Redesigning a nanobody against high-potential iron-sulfur protein

The target is a bacterial high-potential iron-sulfur protein.

Target sequence: MKTASSSKRTLLKTLLLMLPAALFGQRLSAQERLSEEDQMAKILLYVHDAKEVDISNSAASRYQSSQDCSNCLLFQNSGDEEWAPCSIFQNKLVNKNGWCSAWVLKS

Starting nanobody, numbered sequentially along the chain: EVQLVESGGGLVRAGGSLRLSCAASLRDPDIDIIVFGWFRQDPGKEREFVAAIDVIGGITSYPDSVKGRFTISKDNARNAVYLQMNNLKPEDTAVYYCAVLLVSQKRRSVSMYWGQGTQVTVSS

Co-folded model of the target and the binder:
């Protein structure tokens, strides 16, 4: 996890601060892509491509083949963008075909 | 909701050791804990990340300031997490908070809960 200044309770607040930049009609592409080597990415088993999830690894026992970032609650896609912010990773960009163990179905 | 009970804080001289414990109890069977973490906070400052462990696979993470001195471990059967703190320094003085990352498919939620904190004081 990041420092408390990147604050887990303020996911919504952080998201709101990022939204004004996204209102230009074209997305500002200044945001950093999440690395699979990021500390939280490793903790949450993030991969850029859900097909690469190691299903023999008990740590990935929550994985099902229907799951990826494109249908995840935390994926902040405003269109058909391949990369979009994810709330759990401090709005770093994740791949729509990715997956992590915090995956929850978008309603 | 979840209740977190921390213990093991106290006063120790520099160079000493403490072991913090945190037990989680869940009232909702549709909620899973996926990460345990420890954070610390000095008065007037933001909380600082100290350690995290993934519940299923046991993957751990630490910032450089504690790496090699602190060890996080878990007991999944008891929904508990521990922080072994060795070679303590006055700079480690803080309130230490247990935290859990919760997910629920049924409730469509991802959230973090915090314990009440336990004081650790390291004297010169």

All structures and effects on binding described here are computed rather than measured.

The first variant carries Arg108Gly in the binder's CDR3 loop, where the arginine rests on target Leu105 and hydrogen-bonds to the backbone of target Lys106. Predicted engagement of the target wanes sharply. No reliable bound arrangement emerges, perhaps because glycine both removes the side chain and loosens the loop. Arg108 stays.

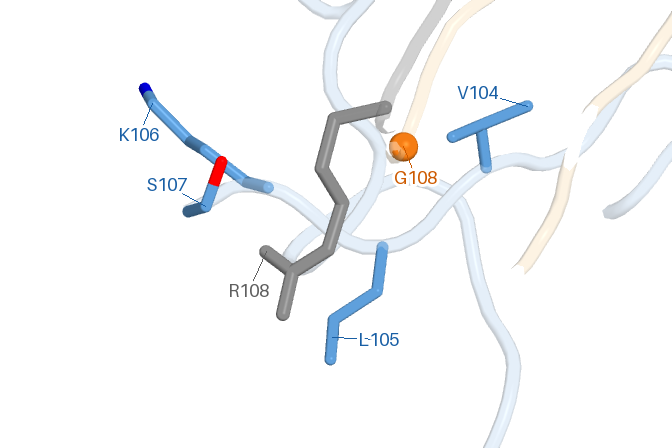
Arg108Gly beside target Val104, Leu105, Lys106 and Ser107, with the old side chain gray, the new residue orange and the target blue. Throughout, dashed lines are the polar contacts of just the one model drawn; the discussion ignores those that don't recur across predictions.

Next comes Ile59Leu/Gln105Tyr/Ser109Ile. Binder Ile59 touches target Ile43, while Ser109 grazes target Leu73 and Val104. Binder Gln105 lies against target Trp103 and Val104 and hydrogen-bonds to the target backbone at Trp103 and Leu105. Introducing these replacements greatly decreases predicted affinity. The binder cannot be placed with confidence, and no single replacement can be blamed. None is kept.

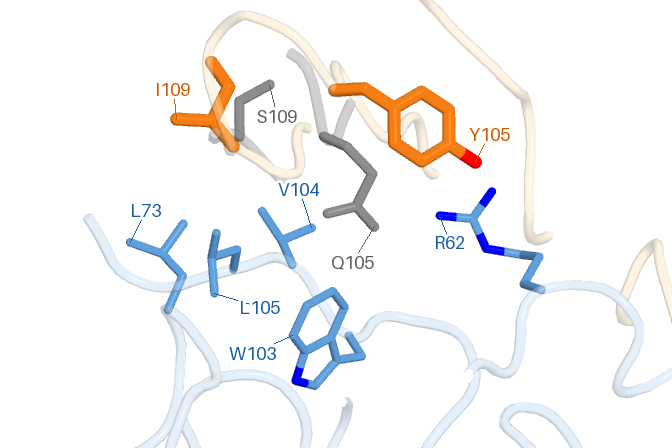
Gln105Tyr and Ser109Ile laid onto the earlier pose, near target Leu73, Trp103, Val104 and Leu105.

Asp32Ser changes a CDR1 residue that forms a salt bridge with target Arg62. With it in place, the binder is expected to bind worse. Serine makes no steady contact, the pose shifts, and binder Arg108 loses its hydrogen bond to target Lys106. The charge pair probably helps position the starting design, which remains the best so far.

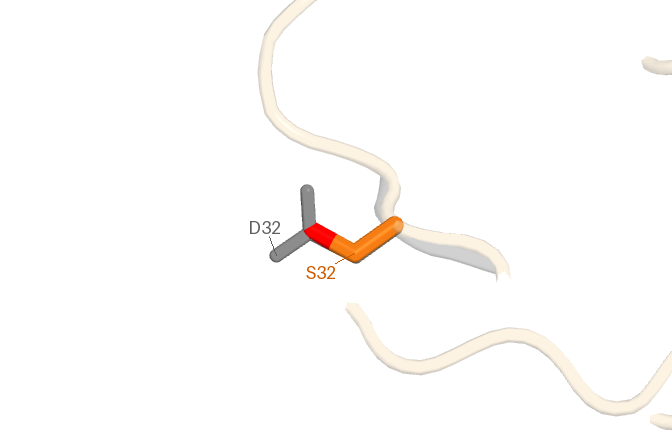
Asp32Ser with the old binder laid onto the new pose and no target residue close enough to draw.

Leu101Ile alters a CDR3 side chain that sits against target Ile88. Once it is in the sequence, computed affinity is lower. Isoleucine only brushes target Met40 and Leu44. The two side chains are the same size, so branching nearer the backbone probably spoils the fit. Leu101 stays.

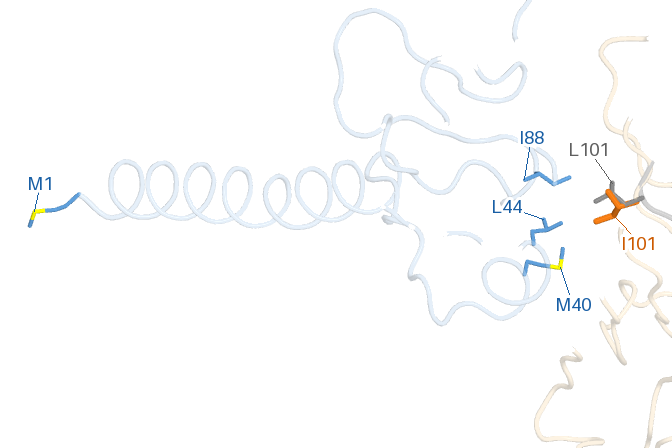
Leu101Ile with target Met40, Leu44 and Ile88.

Asp54Asn removes a negative charge from CDR2, where the aspartate leans on target Ile43. This variant is predicted to bind better. Asparagine hydrogen-bonds to the backbone of target Ile43, while binder Phe49 gains contact with target Gln39 and binder Ile34 leaves target Ala102. An amide can donate a hydrogen bond, which a carboxylate cannot, and likely costs less to bury beside a hydrophobic residue. This becomes the best design so far.

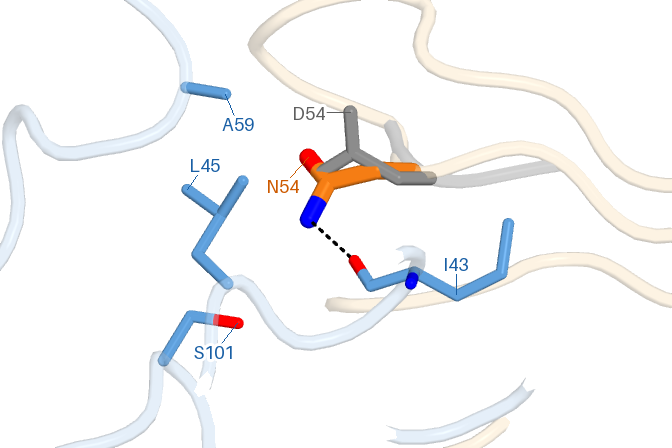
Asp54Asn with target Ile43, Leu45, Ala59 and Ser101.

Ile59Pro replaces a CDR2 residue now touching target Ile43 and Leu45. Its modelled binding roughly parallels that of the best design so far. Proline merely skims target Lys42, Ile43 and Leu45, but binder Asn54 gains a hydrogen bond to target Ser101, which may offset the lost packing. Ile59 is retained.

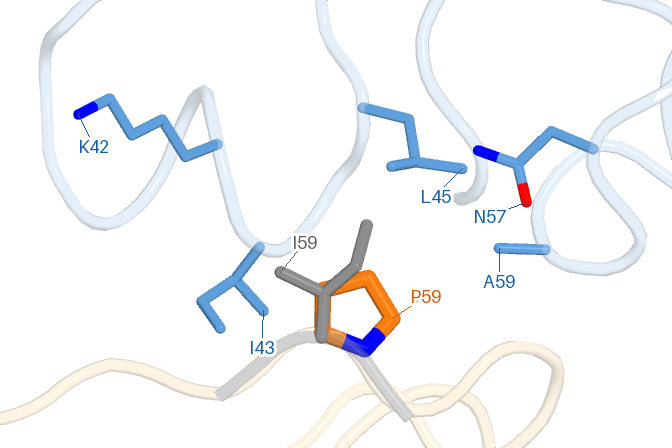
Ile59Pro with target Lys42, Ile43 and Leu45.

Ile34Met/Ile56Leu/Ser61Arg spans CDR1 and CDR2. Beforehand, binder Ile34 touches target Arg62, Ile56 touches target Ala59 and Arg62, and Ser61 touches target Ile43. Predicted engagement intensifies. Met34 reaches target Ser101 as well as Arg62, Leu56 keeps the same partners, and Arg61 stretches across target Gln39, Lys42 and Ile43. Binder Val103 loses target Val104, and binder Arg108 loses its bond to target Lys106. The longer side chains may cover enough surface to outweigh these losses, though their individual contributions are unknown. All three are carried forward.

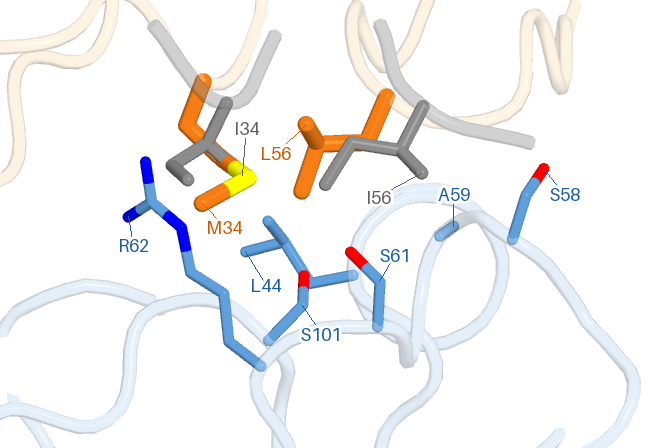
Ile56Leu and Ile34Met with target Leu44, Ala59, Arg62 and Ser101.

Asn54Arg replaces the asparagine that contacts target Ile43 and bonds to its backbone. Introducing it greatly decreases predicted affinity. Arginine keeps those interactions, lies against target Ala59, and adds hydrogen bonds to that residue's backbone and to target Ser101. However, binder Asp32 and Leu56 both lose target Arg62, and binder Arg61 ends up near the like charge of target Lys42. Accommodating a large cation seems to cost more elsewhere than it gains locally. Asn54 stays.

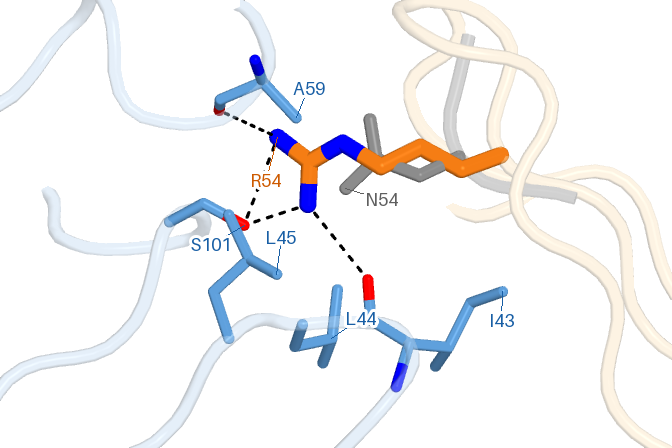
Asn54Arg with target Ile43, Ala59 and Ser101.

Gly57Ser/Ile59Trp/Arg61Ser falls within CDR2. Binder Gly57 grazes target Ser58 and Ala59, Ile59 rests on target Ile43 and Leu45, and Arg61 covers target Gln39, Lys42 and Ile43. With these replacements, the binder is expected to bind far worse. Trp59 meets target Lys42 and Ile43, but both new serines make only glancing contact, and binder Met34 leaves target Arg62. Losing arginine's reach, adding tryptophan's bulk or restricting the glycine backbone could each contribute. None is kept.

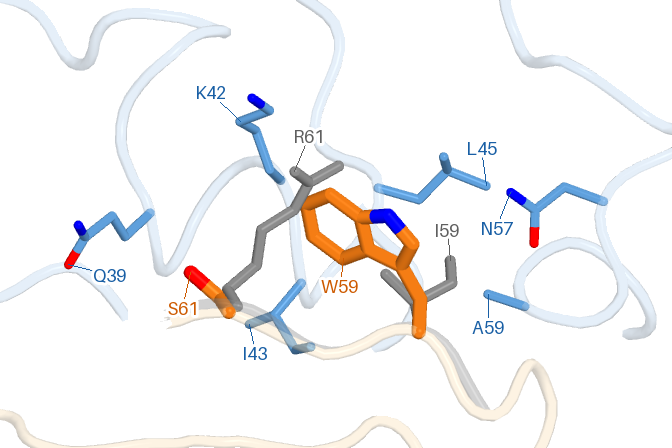
Ile59Trp and Arg61Ser with target Gln39, Lys42, Ile43 and Leu45.

Val35Arg changes a CDR1 residue nestled against target Leu44. Once it is in the sequence, computed affinity is much lower. No dependable pose is found, probably because a long, charged side chain suits this hydrophobic spot on the target's helix poorly. Val35 stays.

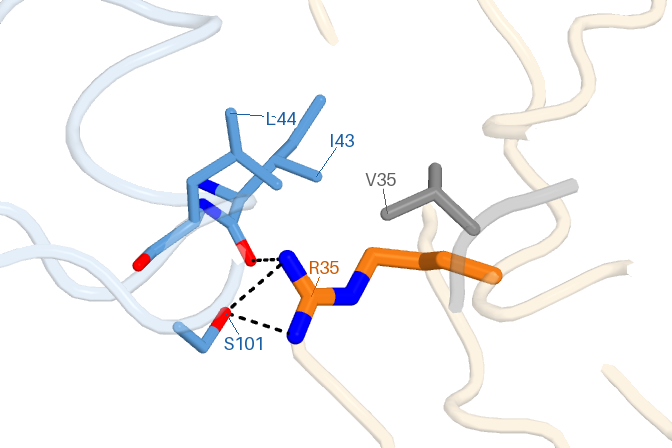
Val35Arg with target Ile43, Leu44 and Ser101.

Ser111Tyr alters a CDR3 residue with no steady target contact. The variant is predicted to bind better. Tyrosine makes no steady contact either. Elsewhere, binder Met34 trades target Arg62 and Ser101 for Ile88 and Ala102, binder Asn54 gains target Ala59, and binder Asp32 loses its salt bridge. An indirect effect on loop shape is possible, but the contacts do not establish the cause. Tyr111 joins the best design so far.

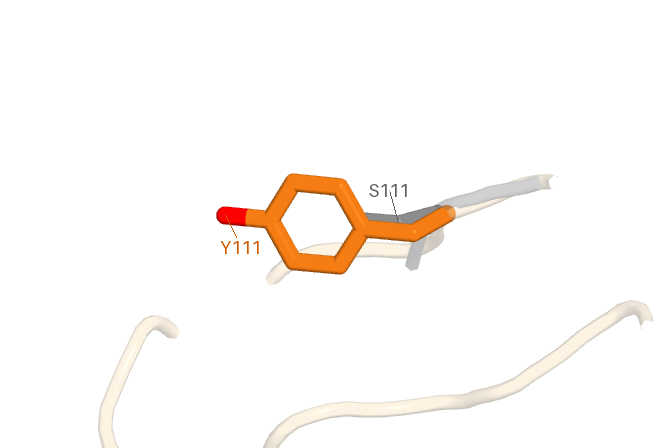
Ser111Tyr with the old binder laid onto the new pose and no target residue near enough to show.

Arg108Ser shortens a residue that now touches target Leu73 and hydrogen-bonds to target Ser107. Modelled binding is about level with the best design so far. Serine keeps the Leu73 contact without the hydrogen bond, suggesting that neither that bond nor the positive charge is essential. The design keeps Arg108.

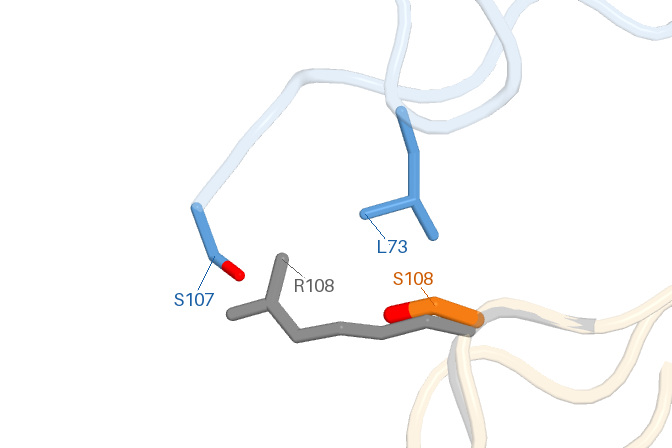
Arg108Ser with target Leu73 and Ser107.

Leu101Tyr replaces the leucine now lying against target Met40 and Ile88. Predicted engagement wanes steeply, and no convincing complex results. Since isoleucine also fared worse here, the site seems to select for leucine's shape, with tyrosine probably too bulky or too polar at its tip. Leu101 stays.

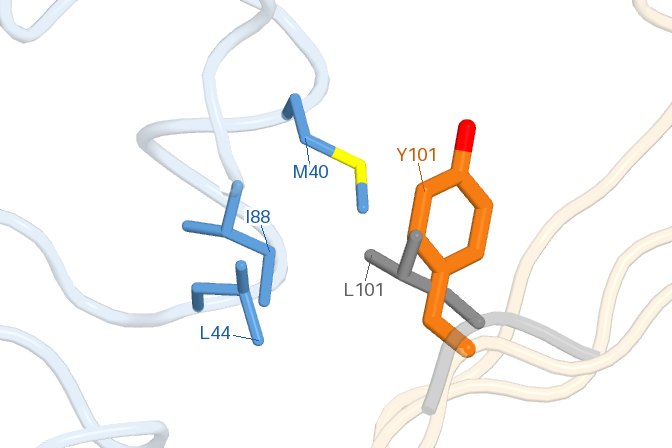
Leu101Tyr with target Met40, Leu44 and Ile88.

The next variant is Met34Asp/Leu56Ile/Arg61Ser. Binder Met34 touches target Ile88 and Ala102, and Arg61 touches target Lys42 and Ile43. Binder Leu56 contacts target Ala59 and Arg62, with a backbone hydrogen bond to target Ser58. Introducing the set greatly decreases predicted affinity. Asp34 forms a salt bridge with target Arg62, Ile56 keeps the backbone bond but lies on target Ser58 and Ala59, and Ser61 retains only target Ile43. Binder Val35 loses target Leu44, and binder Asn54 loses target Ala59 and Ser101. The salt bridge and scattered gains elsewhere apparently cannot repay these losses. The set is dropped.

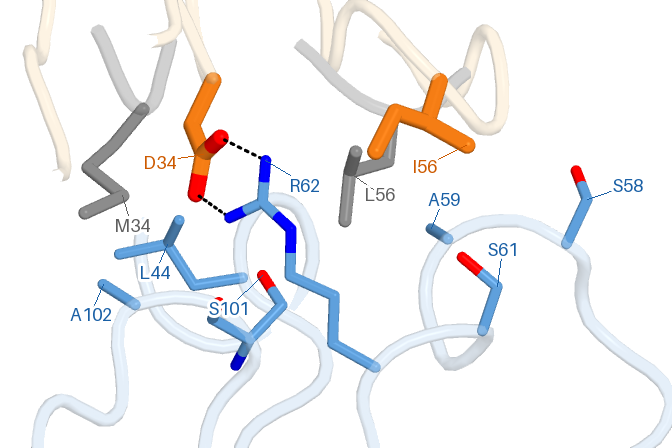
Leu56Ile and Met34Asp with target Ser58, Ala59, Arg62 and Ala102.

Ile59Arg replaces a side chain now touching target Lys42, Ile43, Leu45 and Ala59. With it in place, the binder is expected to bind far worse, and its position becomes uncertain. Proline was tolerated earlier, so the likely trouble is less the loss of isoleucine than a long cation among hydrophobic residues and beside target Lys42. Ile59 stays.

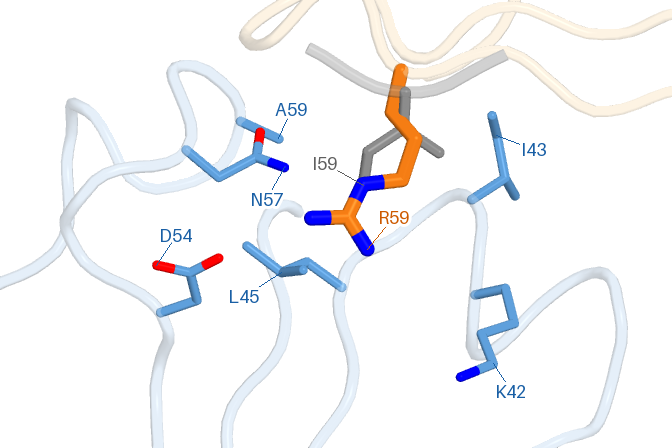
Ile59Arg laid onto the earlier pose, with target Lys42, Ile43, Leu45 and Ala59.

Arg108Ile again replaces the arginine that contacts target Leu73 and Ser107. Once it is in the sequence, computed affinity is much lower, with no trustworthy pose to inspect. Serine was tolerated whereas glycine, in the starting design, was not. The position may therefore prefer a polar side chain, or a backbone neither loosened by glycine nor constrained by branching. Arg108 stays.

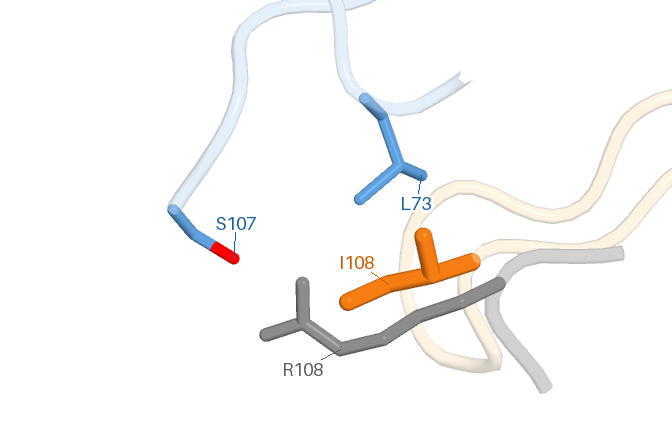
Arg108Ile laid onto the earlier pose, with target Leu73 and Ser107.

Val110Leu lengthens a CDR3 residue seated against target Leu74, Ser87 and Ile88. The variant is predicted to bind far worse. No well-defined complex emerges. Both residues are hydrophobic, so the likely explanation is a snug site with little room for an extra carbon or different branching. Val110 stays.

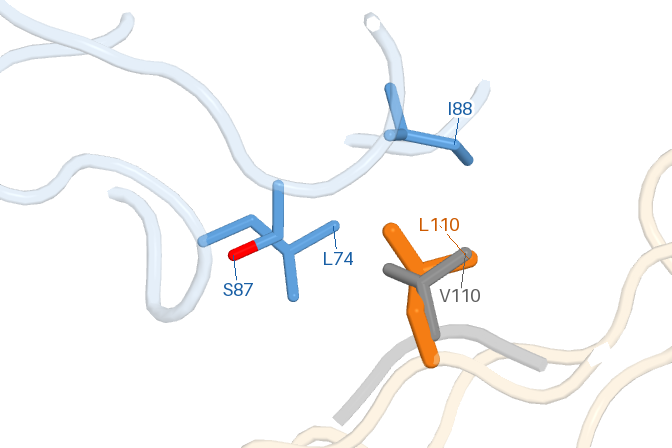
Val110Leu laid onto the earlier pose, with target Leu74, Ser87 and Ile88.

Gln105Gly removes a CDR3 side chain resting on target Val104. Its modelled binding falls far short of the best design so far. Glycine has no lasting contact. Binder Met34 also loses target Ile88, binder Asn54 shifts its packing from target Ala59 to Ile43, and binder Leu56 loses its bond to target Ser58. Lost packing and a looser CDR3 may together unsettle the other loops. Gln105 stays.

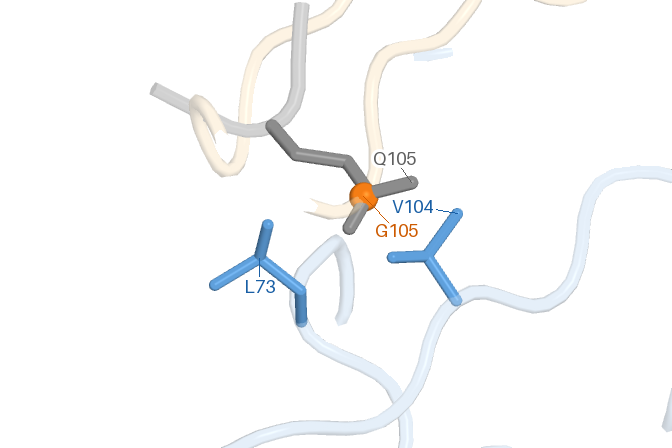
Gln105Gly with target Leu73 and Val104.

The best design overall carries Ile34Met/Asp54Asn/Ile56Leu/Ser61Arg/Ser111Tyr. It is predicted to bind far better than the start, with a confidently modelled interface.

Final sequence: EVQLVESGGGLVRAGGSLRLSCAASLRDPDIDIMVFGWFRQDPGKEREFVAAINVLGGITRYPDSVKGRFTISKDNARNAVYLQMNNLKPEDTAVYYCAVLLVSQKRRSVYMYWGQGTQVTVSS

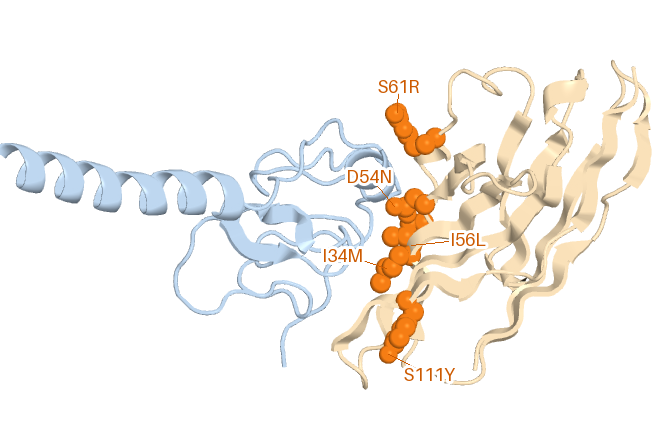
The final complex, with the target pale blue, the binder pale orange and side chains that differ from the start as orange spheres.

The predictions favor a binder that covers the target's helix from Gln39 to Leu44 with well-fitted, mostly hydrophobic residues: Val35, Phe49, Ala52, Ile59 and Leu101, alongside the long side chain of Arg61. At binder position 54 they prefer a neutral amide, which bonds to the backbone of target Ile43 and to target Ser101. The binder's backbone from Leu56 to Gly58 bonds to the target loop at Asn57 and Ser58.

On the neighboring target loops, they favor hydrophobic contact from binder Met34, Leu101 and Val110 around target Ile88, with binder Val103 on target Leu74 and binder Gln105 on target Val104. Binder position 108 accepts arginine or serine, and Tyr111 appears to help indirectly. Binder Met34, Leu56 and Arg61 are supported only as a group. The salt bridge from binder Asp32 seems useful at the start but is absent from the final interface.

In the binder, the predictions disfavor arginine at 35, 54 or 59, glycine at 105 or 108, isoleucine at 108, and even modest changes of shape at Leu101 and Val110.